Client: My target is a bacterial phosphoglycerate mutase. What chemical problem does its site pose?

Consultant: It is a polar pocket lined with arginine, histidine and lysine, with acidic residues and a tryptophan nearby. A binder must compensate for the water it strips from those charged groups.

Client: Here is the target: MAAMRRLILLRHAKSAWPANTADRDRPLATRGHEAAPVMGRYLAEELLLPDLVLISPAKRTAETWELVKPMLPEKPPTHFEPRIYEARPERLLNVVQETEPEVRTLLMIGHNPGFEELAAKLVGHGDRYAAARMAQKYPTCGLAVIDFSIEDWRDLAPRSGRLDRFVTPASLGEGPDE

And my starting minibinder: SEKDEFMKKYVKHIKNAKQMEQAFNIFVQIFQEALDEGDDAEAEEVLDTVQDMIDYNPQYRYEFYDMKQDLADDLE

Structure prediction before any mutation:
């Protein structure tokens, strides 16, 4: 059965606090520049390859994508989606539900609390350890992968998602050292 | 602490988004100075005060919570 849709929620990388800068225009910090490529390599290595990328127009989310994108084997269609910036989970859900059915894997790059609240609304089962870690803290560059047994994003319903994994830069930094 | 109580009273008097932003920017400065001095306890108190400010003003949660969490990552 090929009726699976995959939602990947990536919170932007760590951002900086330069003086006299509006929130929308805050750039990534050094730690963010270092972490975002790690997440990009992870996506490529794990074959978490999006068919579509929707990005909040904030500078920090745009810069996160610019650091993730080169790590992917192919350049997926990518659009800025203003509805992601500072969005409540209900608005984010609408964005996901409007996604064309040909998109099997959707990557969204955005912000909390919208992303953590959306994930909490959608996940009904899956990796319980990952769910507990996600509920405790959804940090910058946190990556949630949620799978749905649906043929059309319009059929997406609360608590219908399986949490496949929740990955952070910290969790990846611990893996290589045994 | 008496400073902590004073700061909490200030955040209760926020009347609009501009005042919320002004208060947040002050706390970012205080937080950064505390980190530069190695005073993690003061930095954590500032984060608690910022969270209180957001909680008292839930209409601004989606504008400021992301920033507060981002700031907190510097303390780890």

Consultant: The structures and binding effects are all computed, presumably reasonable guesses rather than measurements. Each candidate is compared with the current lead, initially your starting design.

Client: Does D70->Y reduce the binder's affinity for the target?

Consultant: Yes, predicted affinity falls sharply. D70, on the binder's fourth helix, forms salt bridges with target K14 and R26 and hydrogen bonds with target S15. The tyrosine variant has no reliable placement, plausibly because a bulky neutral ring cannot replace that carboxylate.

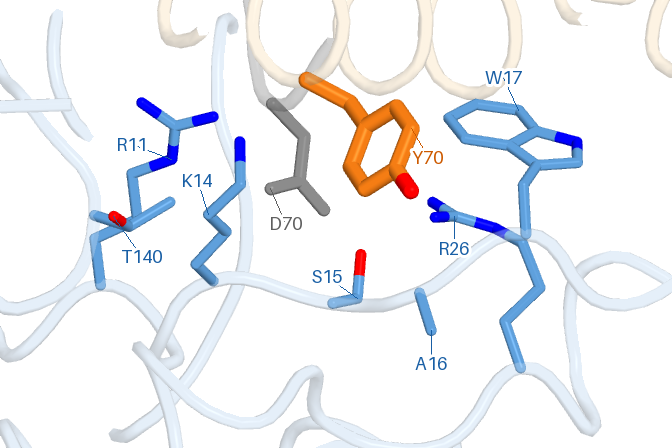
D70->Y near target K14, S15 and R26, with the old side chain gray, the new one orange and target residues blue. Only one of the repeated predictions is pictured each time, with dashes for its possible hydrogen bonds; the discussion ignores those that don't recur across predictions.

Client: After D74->Y, does the binder attach better?

Consultant: No, it is predicted to attach less well. One turn further along, D74 pairs with target K14. Losing that charge pair probably hurts, though the variant's position is too uncertain to describe new contacts.

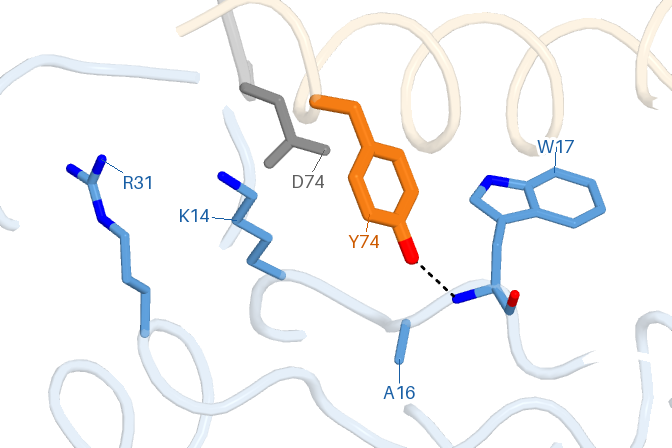
D74->Y near target K14 and R31.

Client: Would ordering D66->E with Q69->F give me a better binder?

Consultant: No, a far worse one in the predictions. Binder D66 forms salt bridges with target R11 and R60, and hydrogen bonds with target H12, H111 and the N112 backbone. Binder Q69 also hydrogen bonds to that asparagine. No dependable complex emerges, so the longer acid, the phenylalanine or both could be responsible.

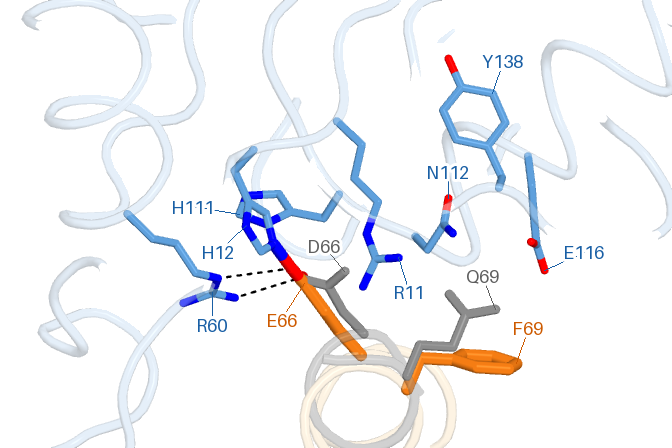
D66->E and Q69->F among target R11, H12, R60, H111 and N112.

Client: Is the interaction likely to be reinforced by E63->A?

Consultant: Yes, the modelling suggests so. E63, on the binder's fourth helix, lies against target E86, bringing like charges together. Alanine keeps the contact and presumably relieves the repulsion. This candidate becomes the current lead.

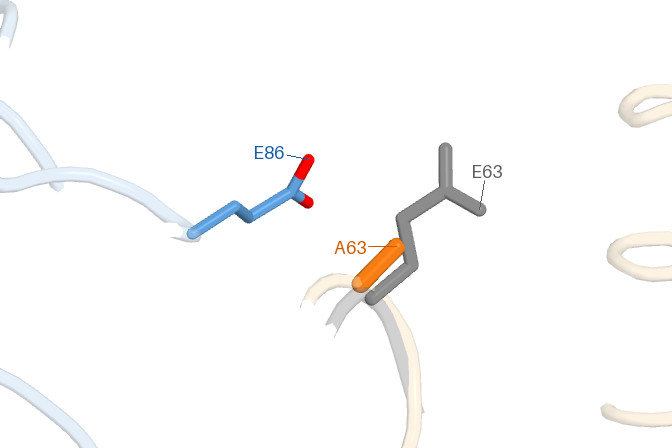
E63->A beside target E86.

Client: Does the D73->Y variant lose affinity?

Consultant: Yes, computed affinity drops. Near the end of the same helix, D73 forms a salt bridge with target K137 and a backbone hydrogen bond with target R31. Tyrosine rests against target K14, K137, P139 and E178 but makes neither bond. Binder E76 picks up the salt bridge, apparently without compensating.

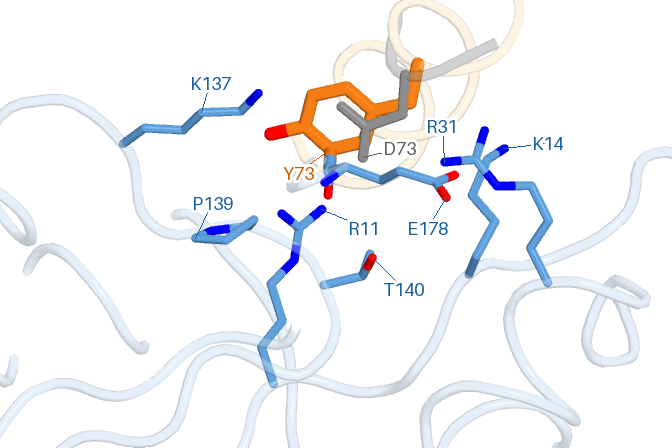
D73->Y near target K14, R31, K137 and P139.

Client: Tell me whether Q32->F with D70->K binds better or worse than the current lead.

Consultant: Far worse, by prediction, with no trustworthy bound arrangement. Q32, on the binder's second helix, only grazes target W17. The likelier culprit is lysine replacing an acid beside the target's positive K14 and R26, although the pair does not separate the effects.

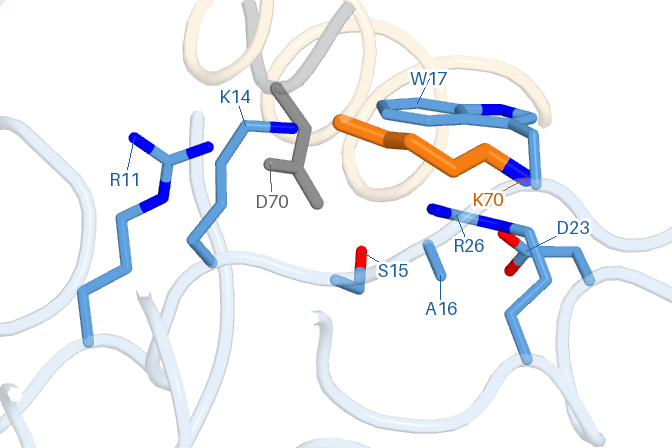
D70->K overlaid on the earlier design's pose, near target K14, S15 and R26.

Client: Does D73->W reduce affinity?

Consultant: Yes, it is expected to. Tryptophan touches target D177 and E178 but gives up the aspartate's contacts with target K14, R31 and K137. As with tyrosine, aromatic surface seems a poor trade for polar bonds here.

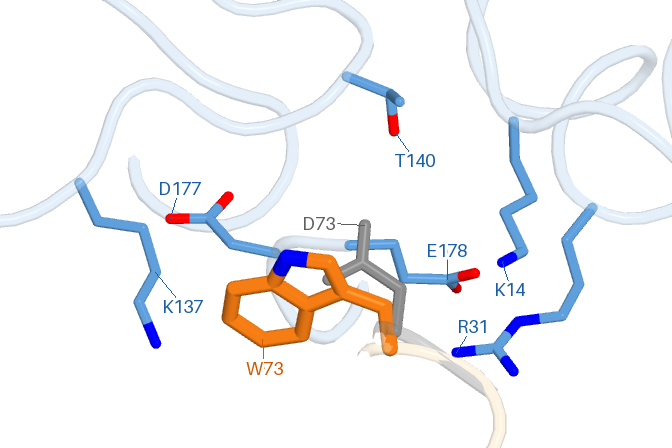
D73->W near target K137, D177 and E178.

Client: Does the binder attach better after V28->W with E76->Y?

Consultant: No, less well in the modelling. Binder V28 lies against target W17, and tryptophan also reaches target A16. At the binder's tip, E76 brushes target K137, whereas tyrosine finds no lasting partner. Binder E21 gains contacts, but binder D70 loses its side-chain hydrogen bond to target S15, and binder Y65 leaves target N112. The bigger ring may shift the interface, though neither mutation is isolated.

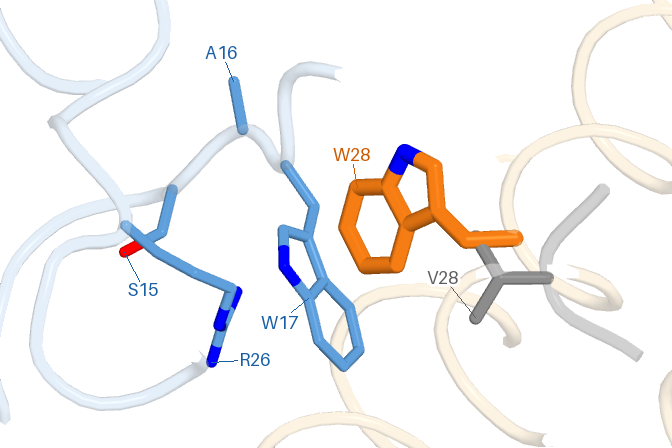
V28->W beside target A16 and W17.

Client: Would Y65->M give me a better binder than I have now?

Consultant: Yes, a far better one, as predicted. On the fourth helix, tyrosine touches target N112 and P113, while methionine keeps only the proline. Binder Q69 gains a hydrogen bond to target E116, and binder D70 loses its salt bridge to target R26. A flexible side chain may seat the helix more comfortably, but the contacts do not explain so large a gain. The current lead now carries E63->A and Y65->M.

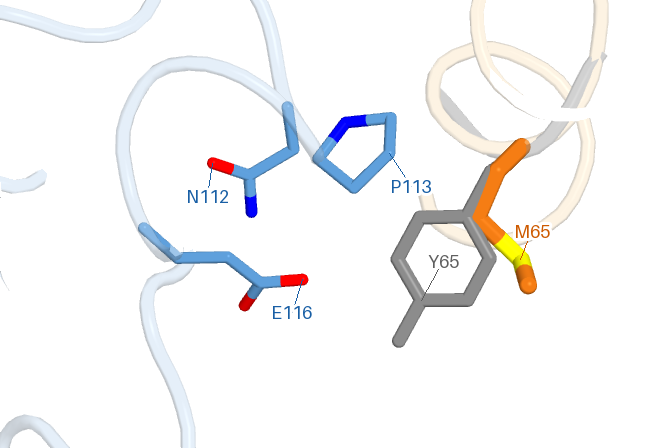
Y65->M near target N112, P113 and E116.

Client: On this background, is D70->Y likely to reinforce the interaction?

Consultant: No, it is predicted to undermine it severely. Even without target R26, the aspartate holds target K14 and S15, and the tyrosine variant again cannot be placed with confidence. Those polar bonds appear important.

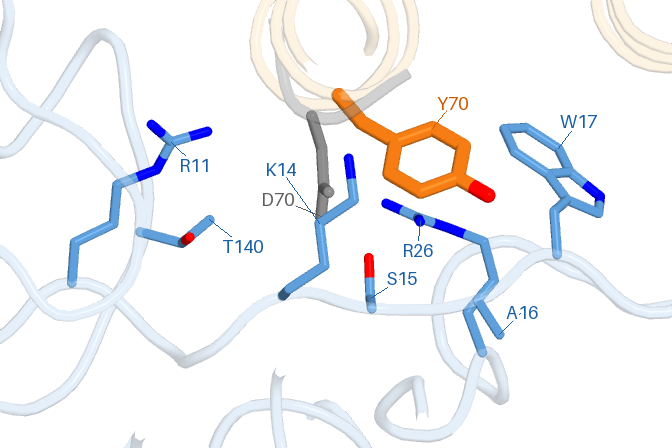
D70->Y near target K14, S15 and W17.

Client: Does the Y62->M variant lose affinity?

Consultant: Yes, modelled affinity is lost. Early in the fourth helix, Y62 spreads across target A87, R88, P89, P113 and G114 and hydrogen bonds to target E117. Methionine retains only R88 and P113, and binder Q32 loses a hydrogen bond to the target's W17 backbone. This patch seems to suit a broad ring with a hydroxyl.

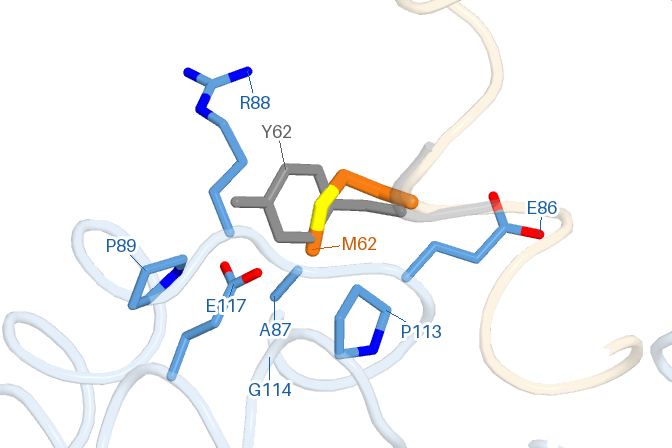
Y62->M among target R88, P89, P113 and E117.

Client: Does D73->E leave binding better or worse?

Consultant: Better, by prediction. Aspartate pairs with target K137, whereas glutamate pairs with target R11 and hydrogen bonds to the side chain and backbone of target T140. Both touch target K14. The extra methylene probably carries the charge to better partners, even though binder Q32 loses its bond to target W17 here too. The mutation joins the current lead.

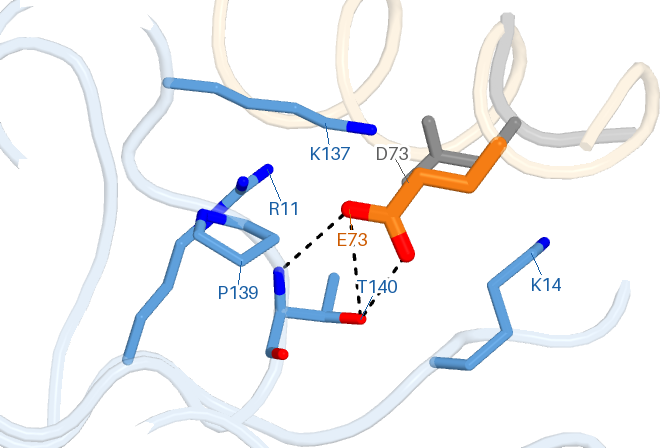
D73->E near target R11, K14, K137 and T140.

Client: Does Q32->Y reduce affinity?

Consultant: No, predicted affinity stays about as it is. Tyrosine leans on target W17, which glutamine only skims, but the added contact brings no evident benefit. The current lead keeps Q32.

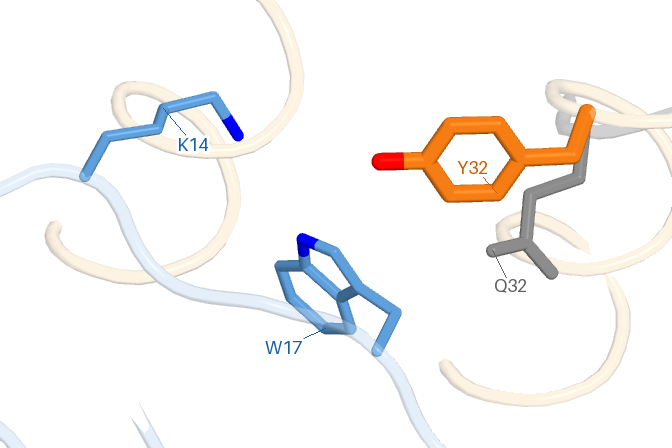
Q32->Y near target K14 and W17.

Client: After D4->L with M67->R, does the binder attach better?

Consultant: Yes, it is predicted to attach better. On the fourth helix, arginine keeps methionine's contacts with target W17 and D23 and adds a salt bridge to that aspartate. Position 4, on the binder's first helix, has no consistent target contact either way. The new charge pair is a plausible cause, but a contribution from leucine cannot be excluded. Both mutations are carried forward.

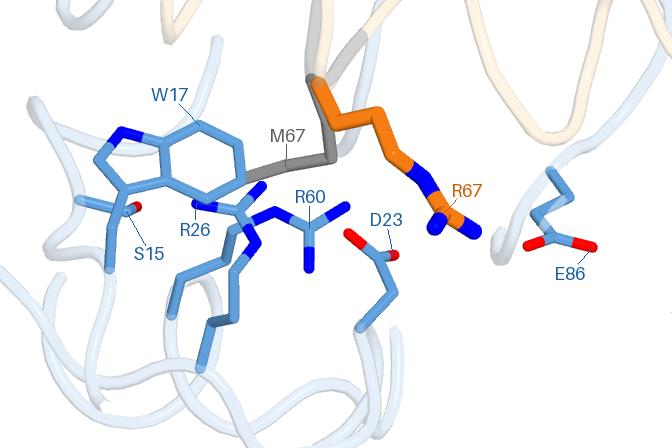
M67->R beside target W17 and D23.

Client: Would ordering F27->L with A63->S give me a better binder?

Consultant: No, an equivalent one is expected. Neither residue at binder position 27 steadily engages the target. Serine hydrogen bonds to target E86, which alanine now scarcely reaches. That fits the idea that removing the acid at binder position 63 matters more than adding a bond. Neither mutation is kept.

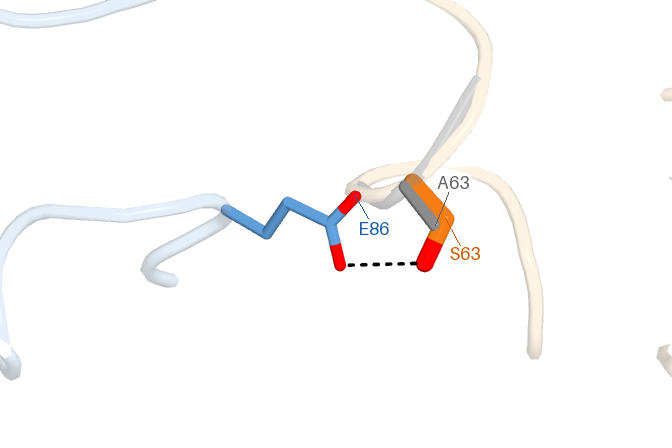
A63->S beside target E86.

Client: Is the interaction likely to be reinforced by F6->I with V50->M?

Consultant: No, it is predicted to stay much the same. These positions, on the binder's first and third helices, make no sustained target contact before or after. The current lead stands.

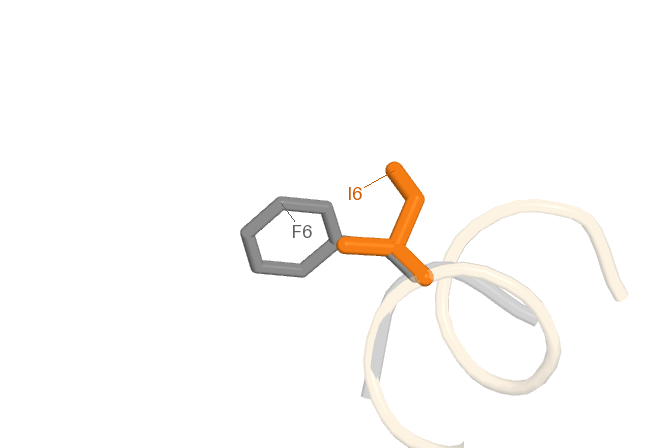
F6->I, with no target residue close enough to draw.

Client: Does the variant with Y62->D and R67->W lose affinity?

Consultant: Yes, the computed loss is large. Aspartate gives up the tyrosine's broad contacts and puts a negative charge near target E117. Tryptophan touches target W17, D23 and R26 but cannot keep arginine's salt bridge, while binder A63 settles against target E86. Both mutations could hurt, and their shares are unknown.

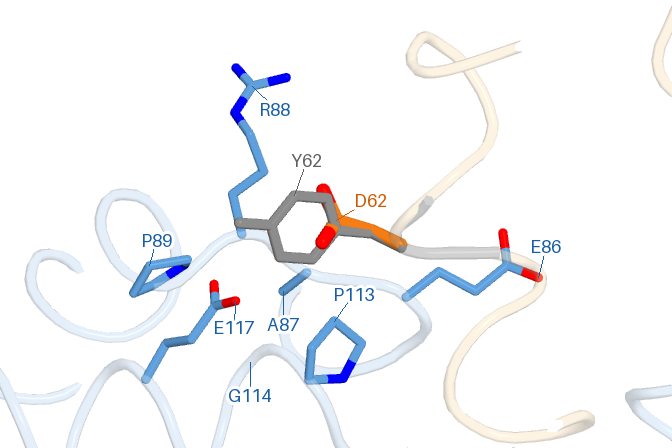
Y62->D near target R88, P113 and E117.

Client: Which candidate ranks highest overall?

Consultant: The one carrying D4->L, E63->A, Y65->M, M67->R and D73->E. It is predicted to bind far better than the start, with a confidently modelled interface: SEKLEFMKKYVKHIKNAKQMEQAFNIFVQIFQEALDEGDDAEAEEVLDTVQDMIDYNPQYRYAFMDRKQDLAEDLE

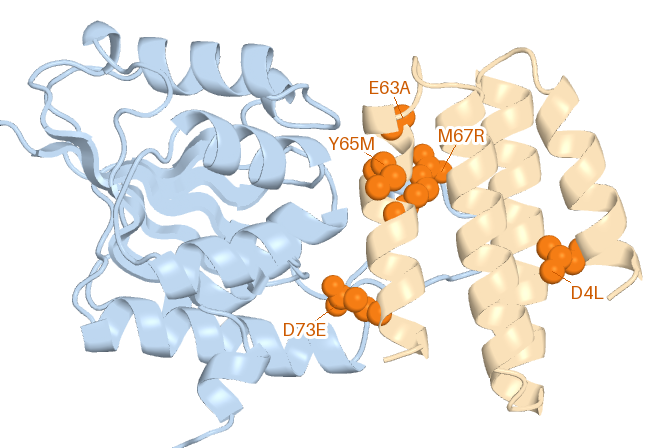
The final complex, with the target pale blue, the binder pale orange and side chains that differ from the start as orange spheres.

Client: So what does this target want from a binder?

Consultant: The predictions favor a helix that presents acids to the basic pocket. Binder D66 meets target R11 and R60, binder D70 meets target K14, S15 and R26, and binder D74 meets target K14 and R31. At binder position 73, they prefer glutamate, which reaches target R11 and T140.

Around the pocket, the preferences change. They favor binder tyrosine at 62 and methionine at 65 against target P113, and a small neutral residue at 63 beside target E86. Binder R61 and R67 complement target E117 and D23, and binder Q69 supplies hydrogen bonds, though none of these three is varied alone. Binder F24, V28 and L71 give target W17 hydrophobic company.

The predictions argue against aromatics at binder positions 70, 73 and 74 and an acid at 63. Paired mutations also cast doubt on lysine at 70, an acid at 62 and disturbing 66 and 69 together. Overall, they favor matching each charge to its immediate neighbours over adding bulk.